# Designing a nanobody against a contact-dependent growth inhibition immunity protein

The target is a contact-dependent growth inhibition system immunity protein from Pseudomonadota.

Target sequence: MQNLKEIYISNYKTFDYFVNAYFHQDWREEAKNSEAILELFLTSEDIENIRSLKKDVENIIENEDINQFFTKNVRYFDPKYDFLESGIWQGVSNEAWFKFVDNKLDIFLS

Starting nanobody, numbered sequentially along the chain: QVQLVESGGGLVQAEGSLRLSCLVSGDVFSKYPLGWYRQAPGKQREFVARIFRGGSTNYADSVRGRFTISKDNSKKTLYLQMGSLQPEDTAVYYCRLNSFSSYWGQGTQVTVSS

In silico complex, binder last:
């Protein structure tokens, strides 16, 4: 019937979960843009998972070539084609997107 | 390999109740969010309910308060308890595993008569 496709796996287990579960092949059926996806994660996951994602995002920003990491590890979402909630296009670089996520998580956990 | 098999659909009168089941094969049941969607004839498929890895739930506004999503990890089974059913709930109901690719069941028909 349906074969399990390759699950995307990096050195960052919670980031892997976040991308695989929230930016899956059909994620646009659930949200307009990545900010809405992040809000869904924040309202749906326990605090330990949220702290773990924050740690992974910090480590990715600090230790990885962001563009190479993103191209290798994130398939169904490209920040260059992300949209504001209003539907207005607002593409950002991969680095800017990671910093946006980091800041949003920092604010949530403060 | 992942298979999702829905059951429990049928004909029920308005204001009635029905419980849907979805058996999930493979070592993925407890690792990803699971959900229910539905599609009425001539309409787009719509989200109904989702349960996340940690047990939190999310519902479409049209079913909030009437439907309850739950799961039994030991049986690898996802449930949808549907109460206060109305004719507009008539649809094919699909379970879904939220993972890298789309994993859908084949669907189970729910028909609500007046």
């Amino acid at each position: 019937m349906q074969n399990l496709k390759e699950i995307y796996i990096s050195n960052y287990k919670t980031f892997d979960y976040f991308v695989n579960a929230y930016f899956h092949q059909d994620w646009r059926e659930e949200a307009k843009n990545s900010e809405a996806i992040l809000e869904l994660f924040l309202t749906s996951e326990d605090i330990e998972n949220i702290r773990s994602l924050k740690k992974d995002v910090e480590n990715i920003i600090e230790n990885e070539d962001i563009n190479q990491f993103f191209t290798k590890n994130v398939r169904y979402f490209d920040p260059k084609y992300d949209f504001l909630e209003s539907g207005i296009w607002q593409g950002v670089s991969n680095e800017a997107w990671f910093k946006f996520v980091d800041n949003k998580l920092d604010i949530f956990l403060s | 390999q992942v298979q999702l098999v829905e059951s429990g659909g049928g004909l029920v009168q308005a204001e009635g109740s029905l419980r849907l089941s979805c058996l999930v094969s493979g070592d993925v049941f407890s690792k990803y969010p699971l959900g229910w969607y539905r599609q009425a004839p001539g309409k787009q498929r719509e989200f109904v309910a989702r349960i996340f890895r940690g047990g939190s739930t999310n519902y479409a506004d049209s079913v909030r308060g009437r439907f309850t999503i739950s799961k039994d990890n030991s049986k690898k089974t996802l449930y949808l308890q549907m109460g206060s059913l109305q004719p507009e709930d008539t649809a094919v109901y699909y379970c879904r595993l939220n993972s890298f690719s789309s994993y859908w069941g084949q669907g189970t028909q729910v028909t609500v008569s007046s």

All structures and binding outcomes here are computed predictions, and none has been measured.

1. What does S102F do in the binder's CDR3 loop? It ranks lower than the starting design, which remains the incumbent, meaning the best design so far. The serine hydrogen bonds to target D26 through its side chain and to target Q25 through its backbone. Phenylalanine is much bulkier and has no hydroxyl to offer the aspartate. That may explain the result, though the variant cannot be placed reliably on the target.

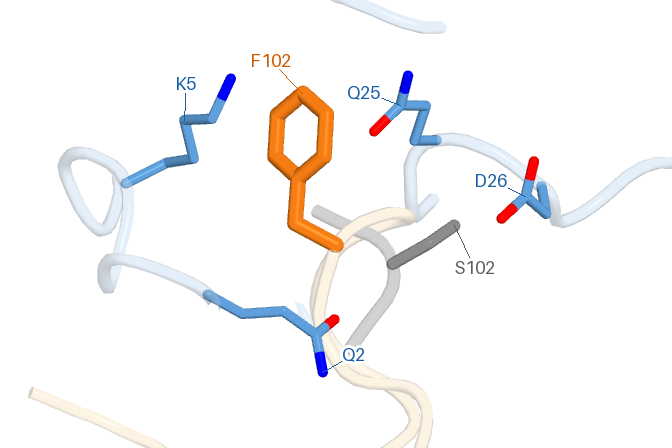
S102F overlaid on the earlier pose near target Q25 and D26, with the old side chain in gray, the new one in orange and target residues in blue. Only one of the repeated predictions is pictured each time, with dashes for its possible hydrogen bonds; only those that persist from model to model count as bonds in the text.

2. How does N98L, also in CDR3, compare? It is predicted to be tolerated, ranking about level, and is not carried forward. The asparagine rests against target H24 and hydrogen bonds to target E30. Leucine, similar in size but nonpolar, keeps the H24 contact and gives up the bond, while binder R96 gains packing against target D26. The bond to E30 appears dispensable in this setting.

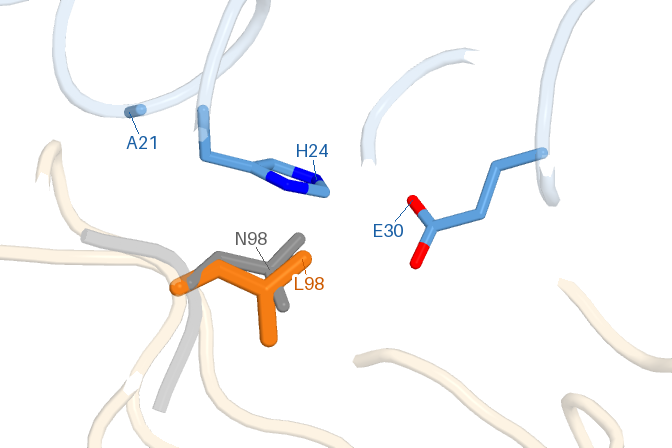
N98L beside target A21, H24 and E30.

3. What about N98G at the same position? This variant is a poorer predicted binder and is set aside. Glycine leaves no side chain to meet target H24 or E30, and the binder's placement becomes uncertain. Since leucine manages without the hydrogen bond, the likelier problem is lost packing against H24, or the extra flexibility glycine brings to a loop.

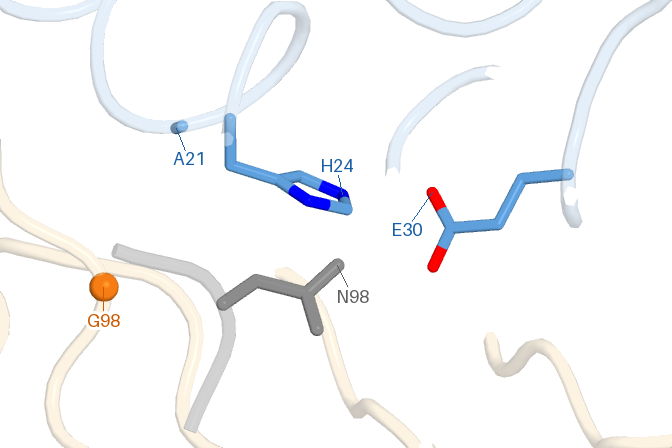
N98G with target A21, H24 and E30.

4. How does the binder respond to S102G? The change is predicted to be damaging, so the serine stays. Glycine cannot reproduce the hydroxyl's bond to target D26, and no dependable pose emerges. With both a larger and a smaller residue ranking lower, crowding alone is an unlikely explanation.

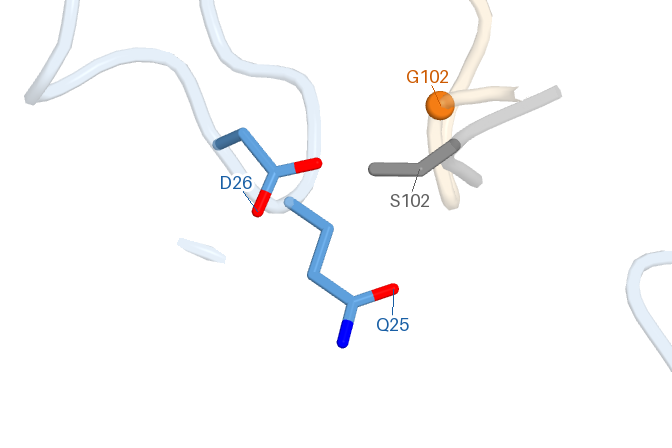
S102G near target Q25 and D26.

5. What happens with R53Y/F100T, which alters CDR2 and CDR3 together? The pair ranks lower and is dropped. In the incumbent, binder R53 lies against target Y17. Binder F100 nestles against target Y8, R75 and Y76, and forms backbone hydrogen bonds with N20 and Q25. Threonine offers far less surface than phenylalanine, and tyrosine lacks arginine's charge and flexibility. The variant's pose is unresolved, and neither change can be singled out.

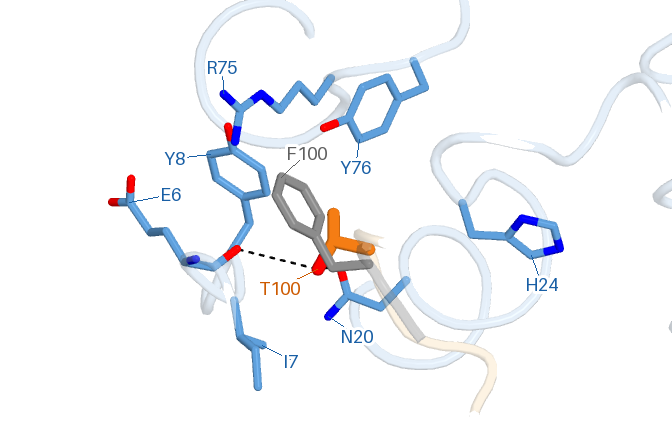
F100T, one of the paired changes, with target residues including Y8, N20, R75 and Y76.

6. Does S102R suit CDR3? It gives a poorer predicted binder, and the starting design stands. Arginine could in principle form a salt bridge with target D26, but the modelled complex is too uncertain to show one. Taken together, the substitutions at 102 suggest that this design prefers a short polar side chain beside the target's Q25 and D26.

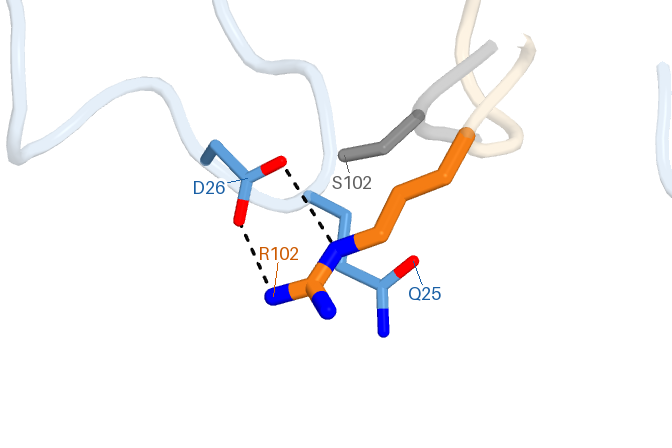
S102R alongside target Q25 and D26.

7. What is the effect of N58L in CDR2? It ranks far higher and becomes the incumbent. The asparagine only grazes target L40, whereas leucine packs against target E30. A glutamate has a nonpolar stem beneath its charged tip, which leucine can plausibly cover. Other contacts shift too: binder Y37 and F47 gain packing on target D26 and E30 respectively, and binder R53 hydrogen bonds to target Y17. Meanwhile binder V2 and V28 lose contacts near the target's N-terminus. The large gain may reflect this broader reseating as much as the leucine itself.

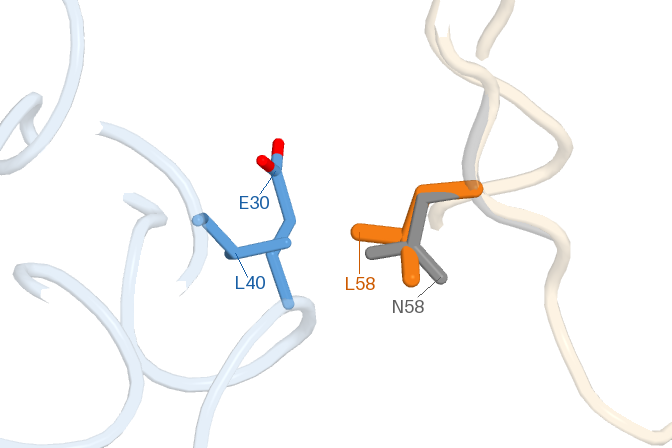
N58L near target E30 and L40, with the old binder overlaid on the new pose.

8. Where does S101R, in CDR3, leave the design? It ranks lower and is not kept. The serine only brushes target K5 and I7, and the arginine makes similarly faint contact with target Q25. Elsewhere, binder Y37 loses its packing on target D26, and binder F100 comes away from target D16. The long side chain seems to disturb other contacts without finding a firm partner.

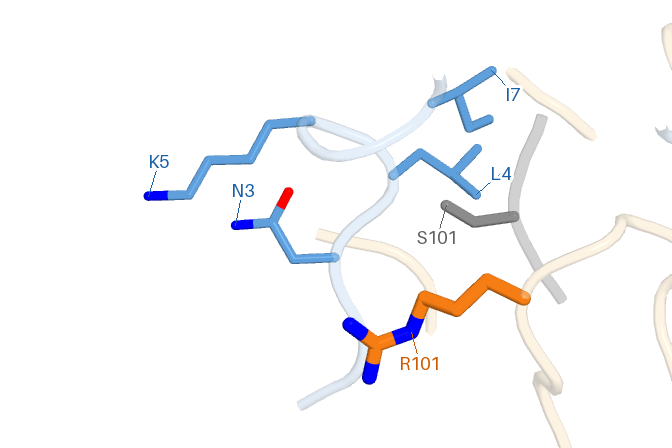
S101R with target N3, L4, K5 and I7.

9. How does Y32F/R50G, spanning CDR1 and CDR2, fare? It is a far poorer predicted binder and is discarded. Binder Y32 rests on target Y17, while binder R50 hydrogen bonds to target H24 and both packs against and forms a salt bridge with target E30. The variant has no trustworthy pose. Removing a whole arginine is chemically more drastic than removing a hydroxyl, so R50G is the natural suspect, but this round cannot separate them.

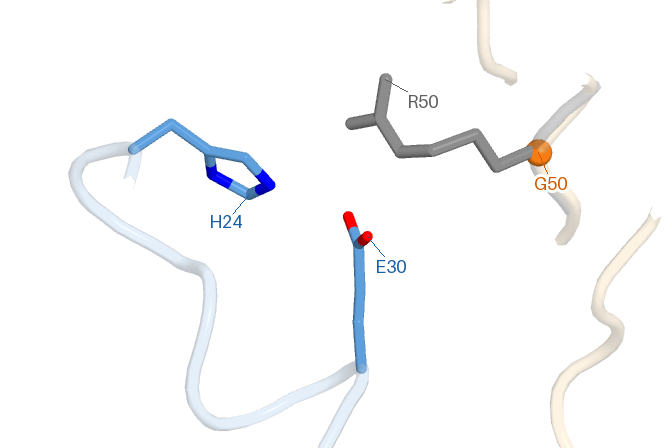
R50G beside target H24 and E30, with the variant overlaid on the earlier pose.

10. What comes of R53Q in CDR2? The change is predicted to be damaging, and arginine is retained. That arginine packs against and hydrogen bonds to target Y17, and also forms a salt bridge with target E45. Glutamine, shorter and neutral, keeps only a hydrogen bond to E45. The binder picks up contacts with the target's Q2, N3 and L4, but these apparently do not make up for the lost reach and charge.

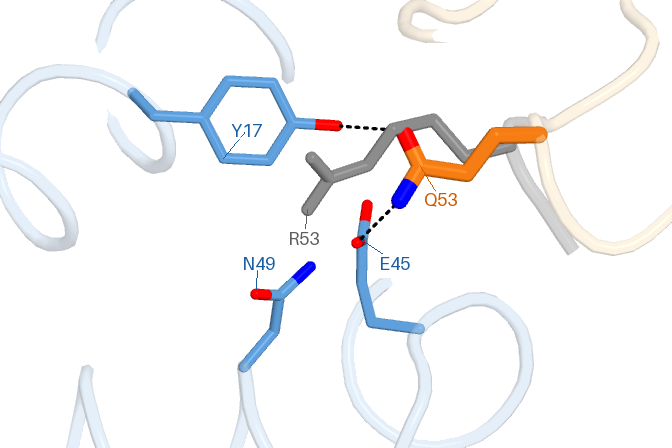
R53Q among target Y17, E45 and N49.

11. What does N98Y do in CDR3? It is a better predicted binder and takes over as the incumbent. By this stage the asparagine only packs against target H24. Tyrosine spans target A21, H24 and E30 and hydrogen bonds to E30. Broad packing with a polar tip plausibly explains why it gains where leucine only held level. Around it, binder R53 and F100 add packing, while binder P33 and R50 lose some.

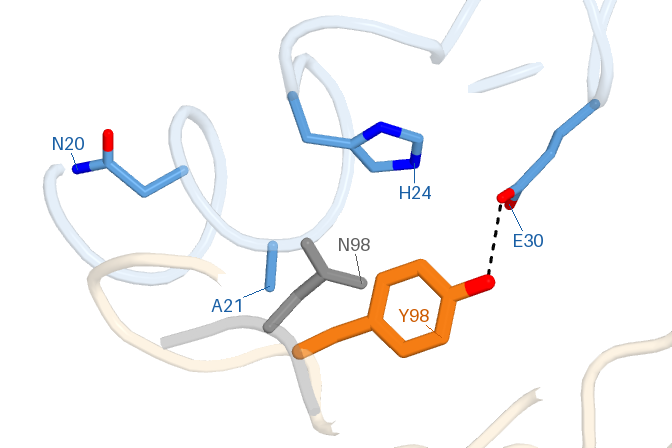
N98Y with target N20, A21, H24 and E30.

12. How does G54L/F100K, in CDR2 and CDR3, compare? The combination is predicted to be advantageous, and both changes enter the incumbent. Binder G54 has a backbone hydrogen bond with target S44, whereas leucine supplies a side chain that lies against the target loop at E45 and D46. At 100, phenylalanine's packing on target E6, K13, D16 and Y17 gives way to lysine resting on N20. Binder P33 also regains target Y17 and A21. The leucine's added surface may help, but neither change is tested alone, so the credit belongs to the pair.

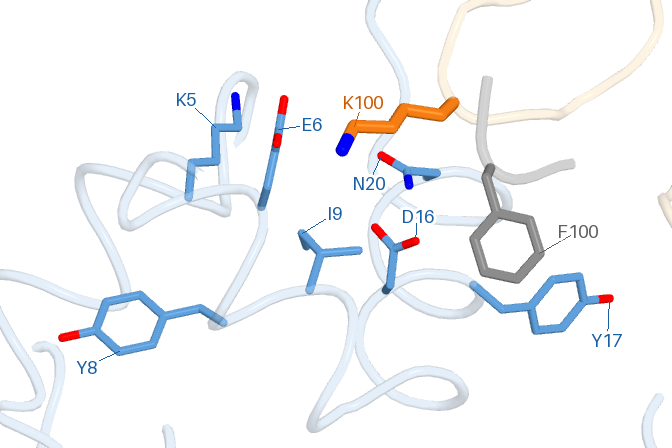
F100K, one of the paired changes, near target residues including E6, D16, Y17 and N20.

13. What follows from L54Y in CDR2? The ranking is essentially unchanged, and leucine stays. Tyrosine preserves the packing against target E45 and D46 and adds hydrogen bonds to D46 and N49. Such bonds can be worth little when the same groups could bond to water instead, which may be why they bring no predicted advantage.

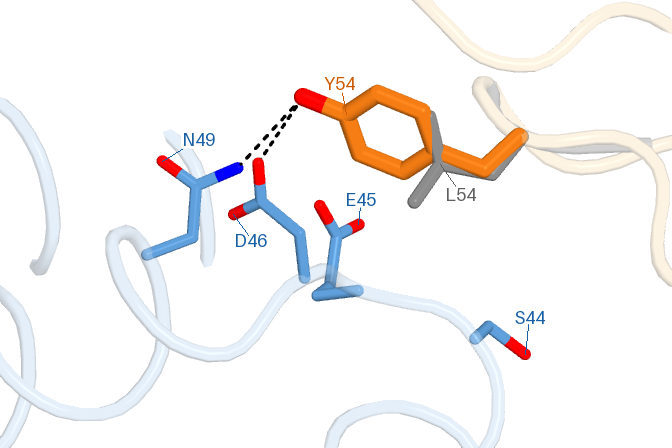
L54Y beside target S44, E45, D46 and N49.

14. What does R96H do at the base of CDR3? It ranks lower, so the incumbent stands. The arginine packs against and hydrogen bonds to target H24 and forms a salt bridge with target D26. Histidine, shorter and usually uncharged, makes no consistent contact with the target. Nearby contacts rearrange, with binder Y98 gaining a bond to target D26 but leaving target A21. Reaching this target loop seems to take arginine's length and charge.

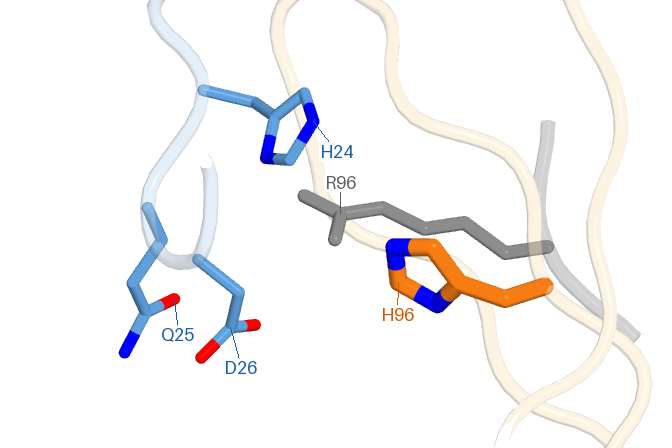
R96H with target H24, Q25 and D26.

15. How does R53K play out in CDR2? It is predicted to be tolerated, with no real gain, and is not adopted. Lysine loses the hydrogen bond to target Y17 but keeps both the packing there and the salt bridge with target E45. Set beside the glutamine result, this suggests that a long, positive side chain matters more than that particular bond.

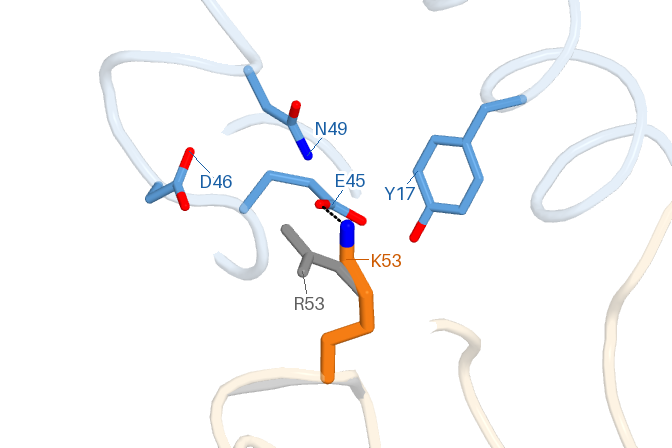
R53K near target Y17, E45, D46 and N49.

16. And R53K/Y98R, in CDR2 and CDR3? This variant ranks far lower and is dropped. Its placement on the target is uncertain. Because R53K alone is neutral in the same incumbent, the evidence points to Y98R, although the changes could interact. Arginine replaces the ring that covers target A21, H24 and E30, and it may also repel binder R50 and R96, which already serve this acidic patch.

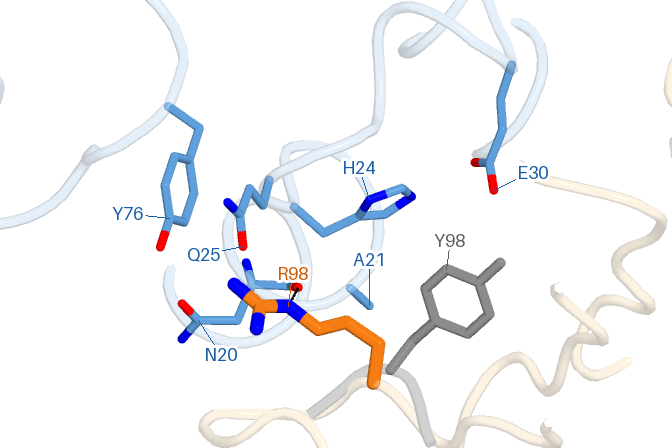
Y98R, one of the paired changes, with target residues including A21, H24 and E30.

17. What does Y32F do by itself in CDR1? It ranks about the same, and tyrosine is kept. Either ring packs against target Y17, so the hydroxyl appears unimportant. Binder R45 loses its salt bridge with target D26 at no evident cost. The result strengthens the suspicion that R50G caused the drop in round 9, though the incumbent has changed since then.

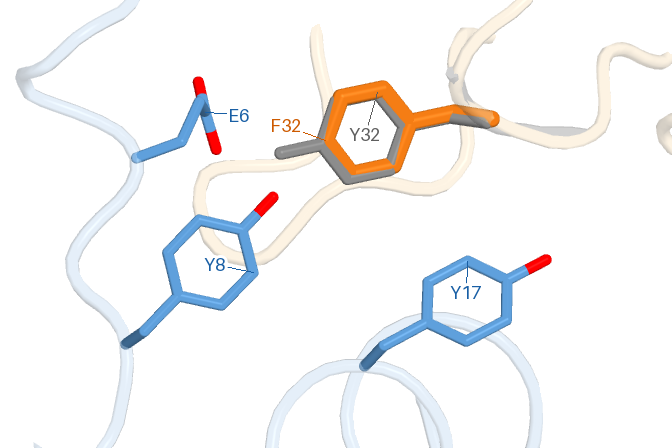
Y32F beside target E6, Y8 and Y17.

18. What is the outcome of L58R/Y98N, in CDR2 and CDR3? It is a far poorer predicted binder and is not carried forward. Arginine at 58 trades leucine's packing on target E30 for a hydrogen bond to that residue's backbone and contact with target L40. Asparagine at 98 keeps target H24 but loses A21 and E30. Binder Y37 also loses its bond to target E30, and binder R53 its bond to target Y17. Both changes undo earlier gains and strip packing from E30, so both may contribute.

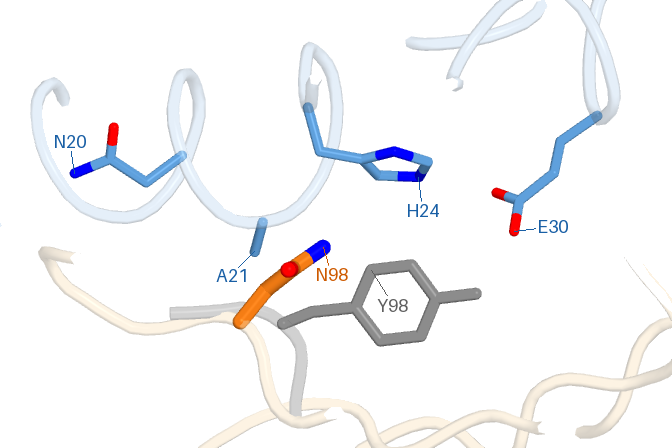
Y98N, one of the paired changes, with target N20, A21, H24 and E30.

The best design overall comes from round 12 and carries G54L/N58L/N98Y/F100K. It is a far better predicted binder than the starting nanobody, and its interface is modelled with confidence.

Final sequence: QVQLVESGGGLVQAEGSLRLSCLVSGDVFSKYPLGWYRQAPGKQREFVARIFRLGSTLYADSVRGRFTISKDNSKKTLYLQMGSLQPEDTAVYYCRLYSKSSYWGQGTQVTVSS

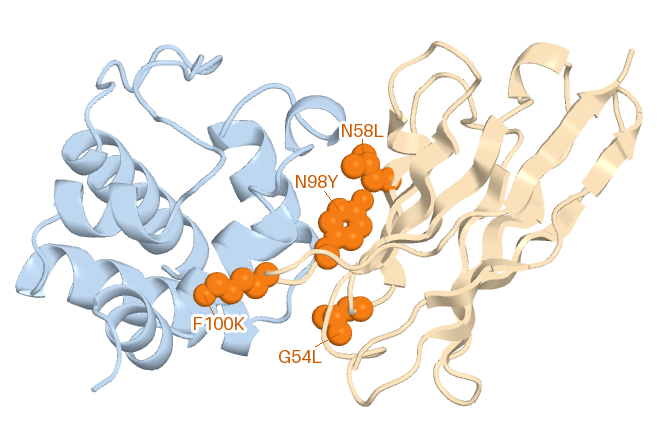
The final complex, with the target in pale blue, the binder in pale orange and side chains that differ from the start as orange spheres.

So what does this target want from a binder? The predictions favor surrounding the target's helical E30 with both packing and polar partners. That means leucine at binder position 58, tyrosine at 98 and a salt bridge from R50, supported by framework residues Y37 and F47. Next door, the target loop at H24 and D26 favors arginine at binder position 96.

On the CDR2 side, the predictions favor a long, positive residue at 53, either arginine or lysine, to link target Y17 and E45. Leucine or tyrosine at 54 covers target E45 and D46, and either tyrosine or phenylalanine at 32 can rest on target Y17. Binder F52 packs against target Y22, L40 and S44 but is never varied, and the value of binder K100 is not separated from that of L54.

The predictions argue against glycine at 98, histidine at 96, glutamine at 53 and, less directly, glycine at 50. Serine is the best-supported choice at 102, although that evidence comes from the starting design. They also discourage adding positive charge merely because the site is acidic: new arginines at 101 and 102 rank lower, as do the paired changes that put one at 58 or 98. The favored binder keeps its existing arginines and adds close packing around their target partners.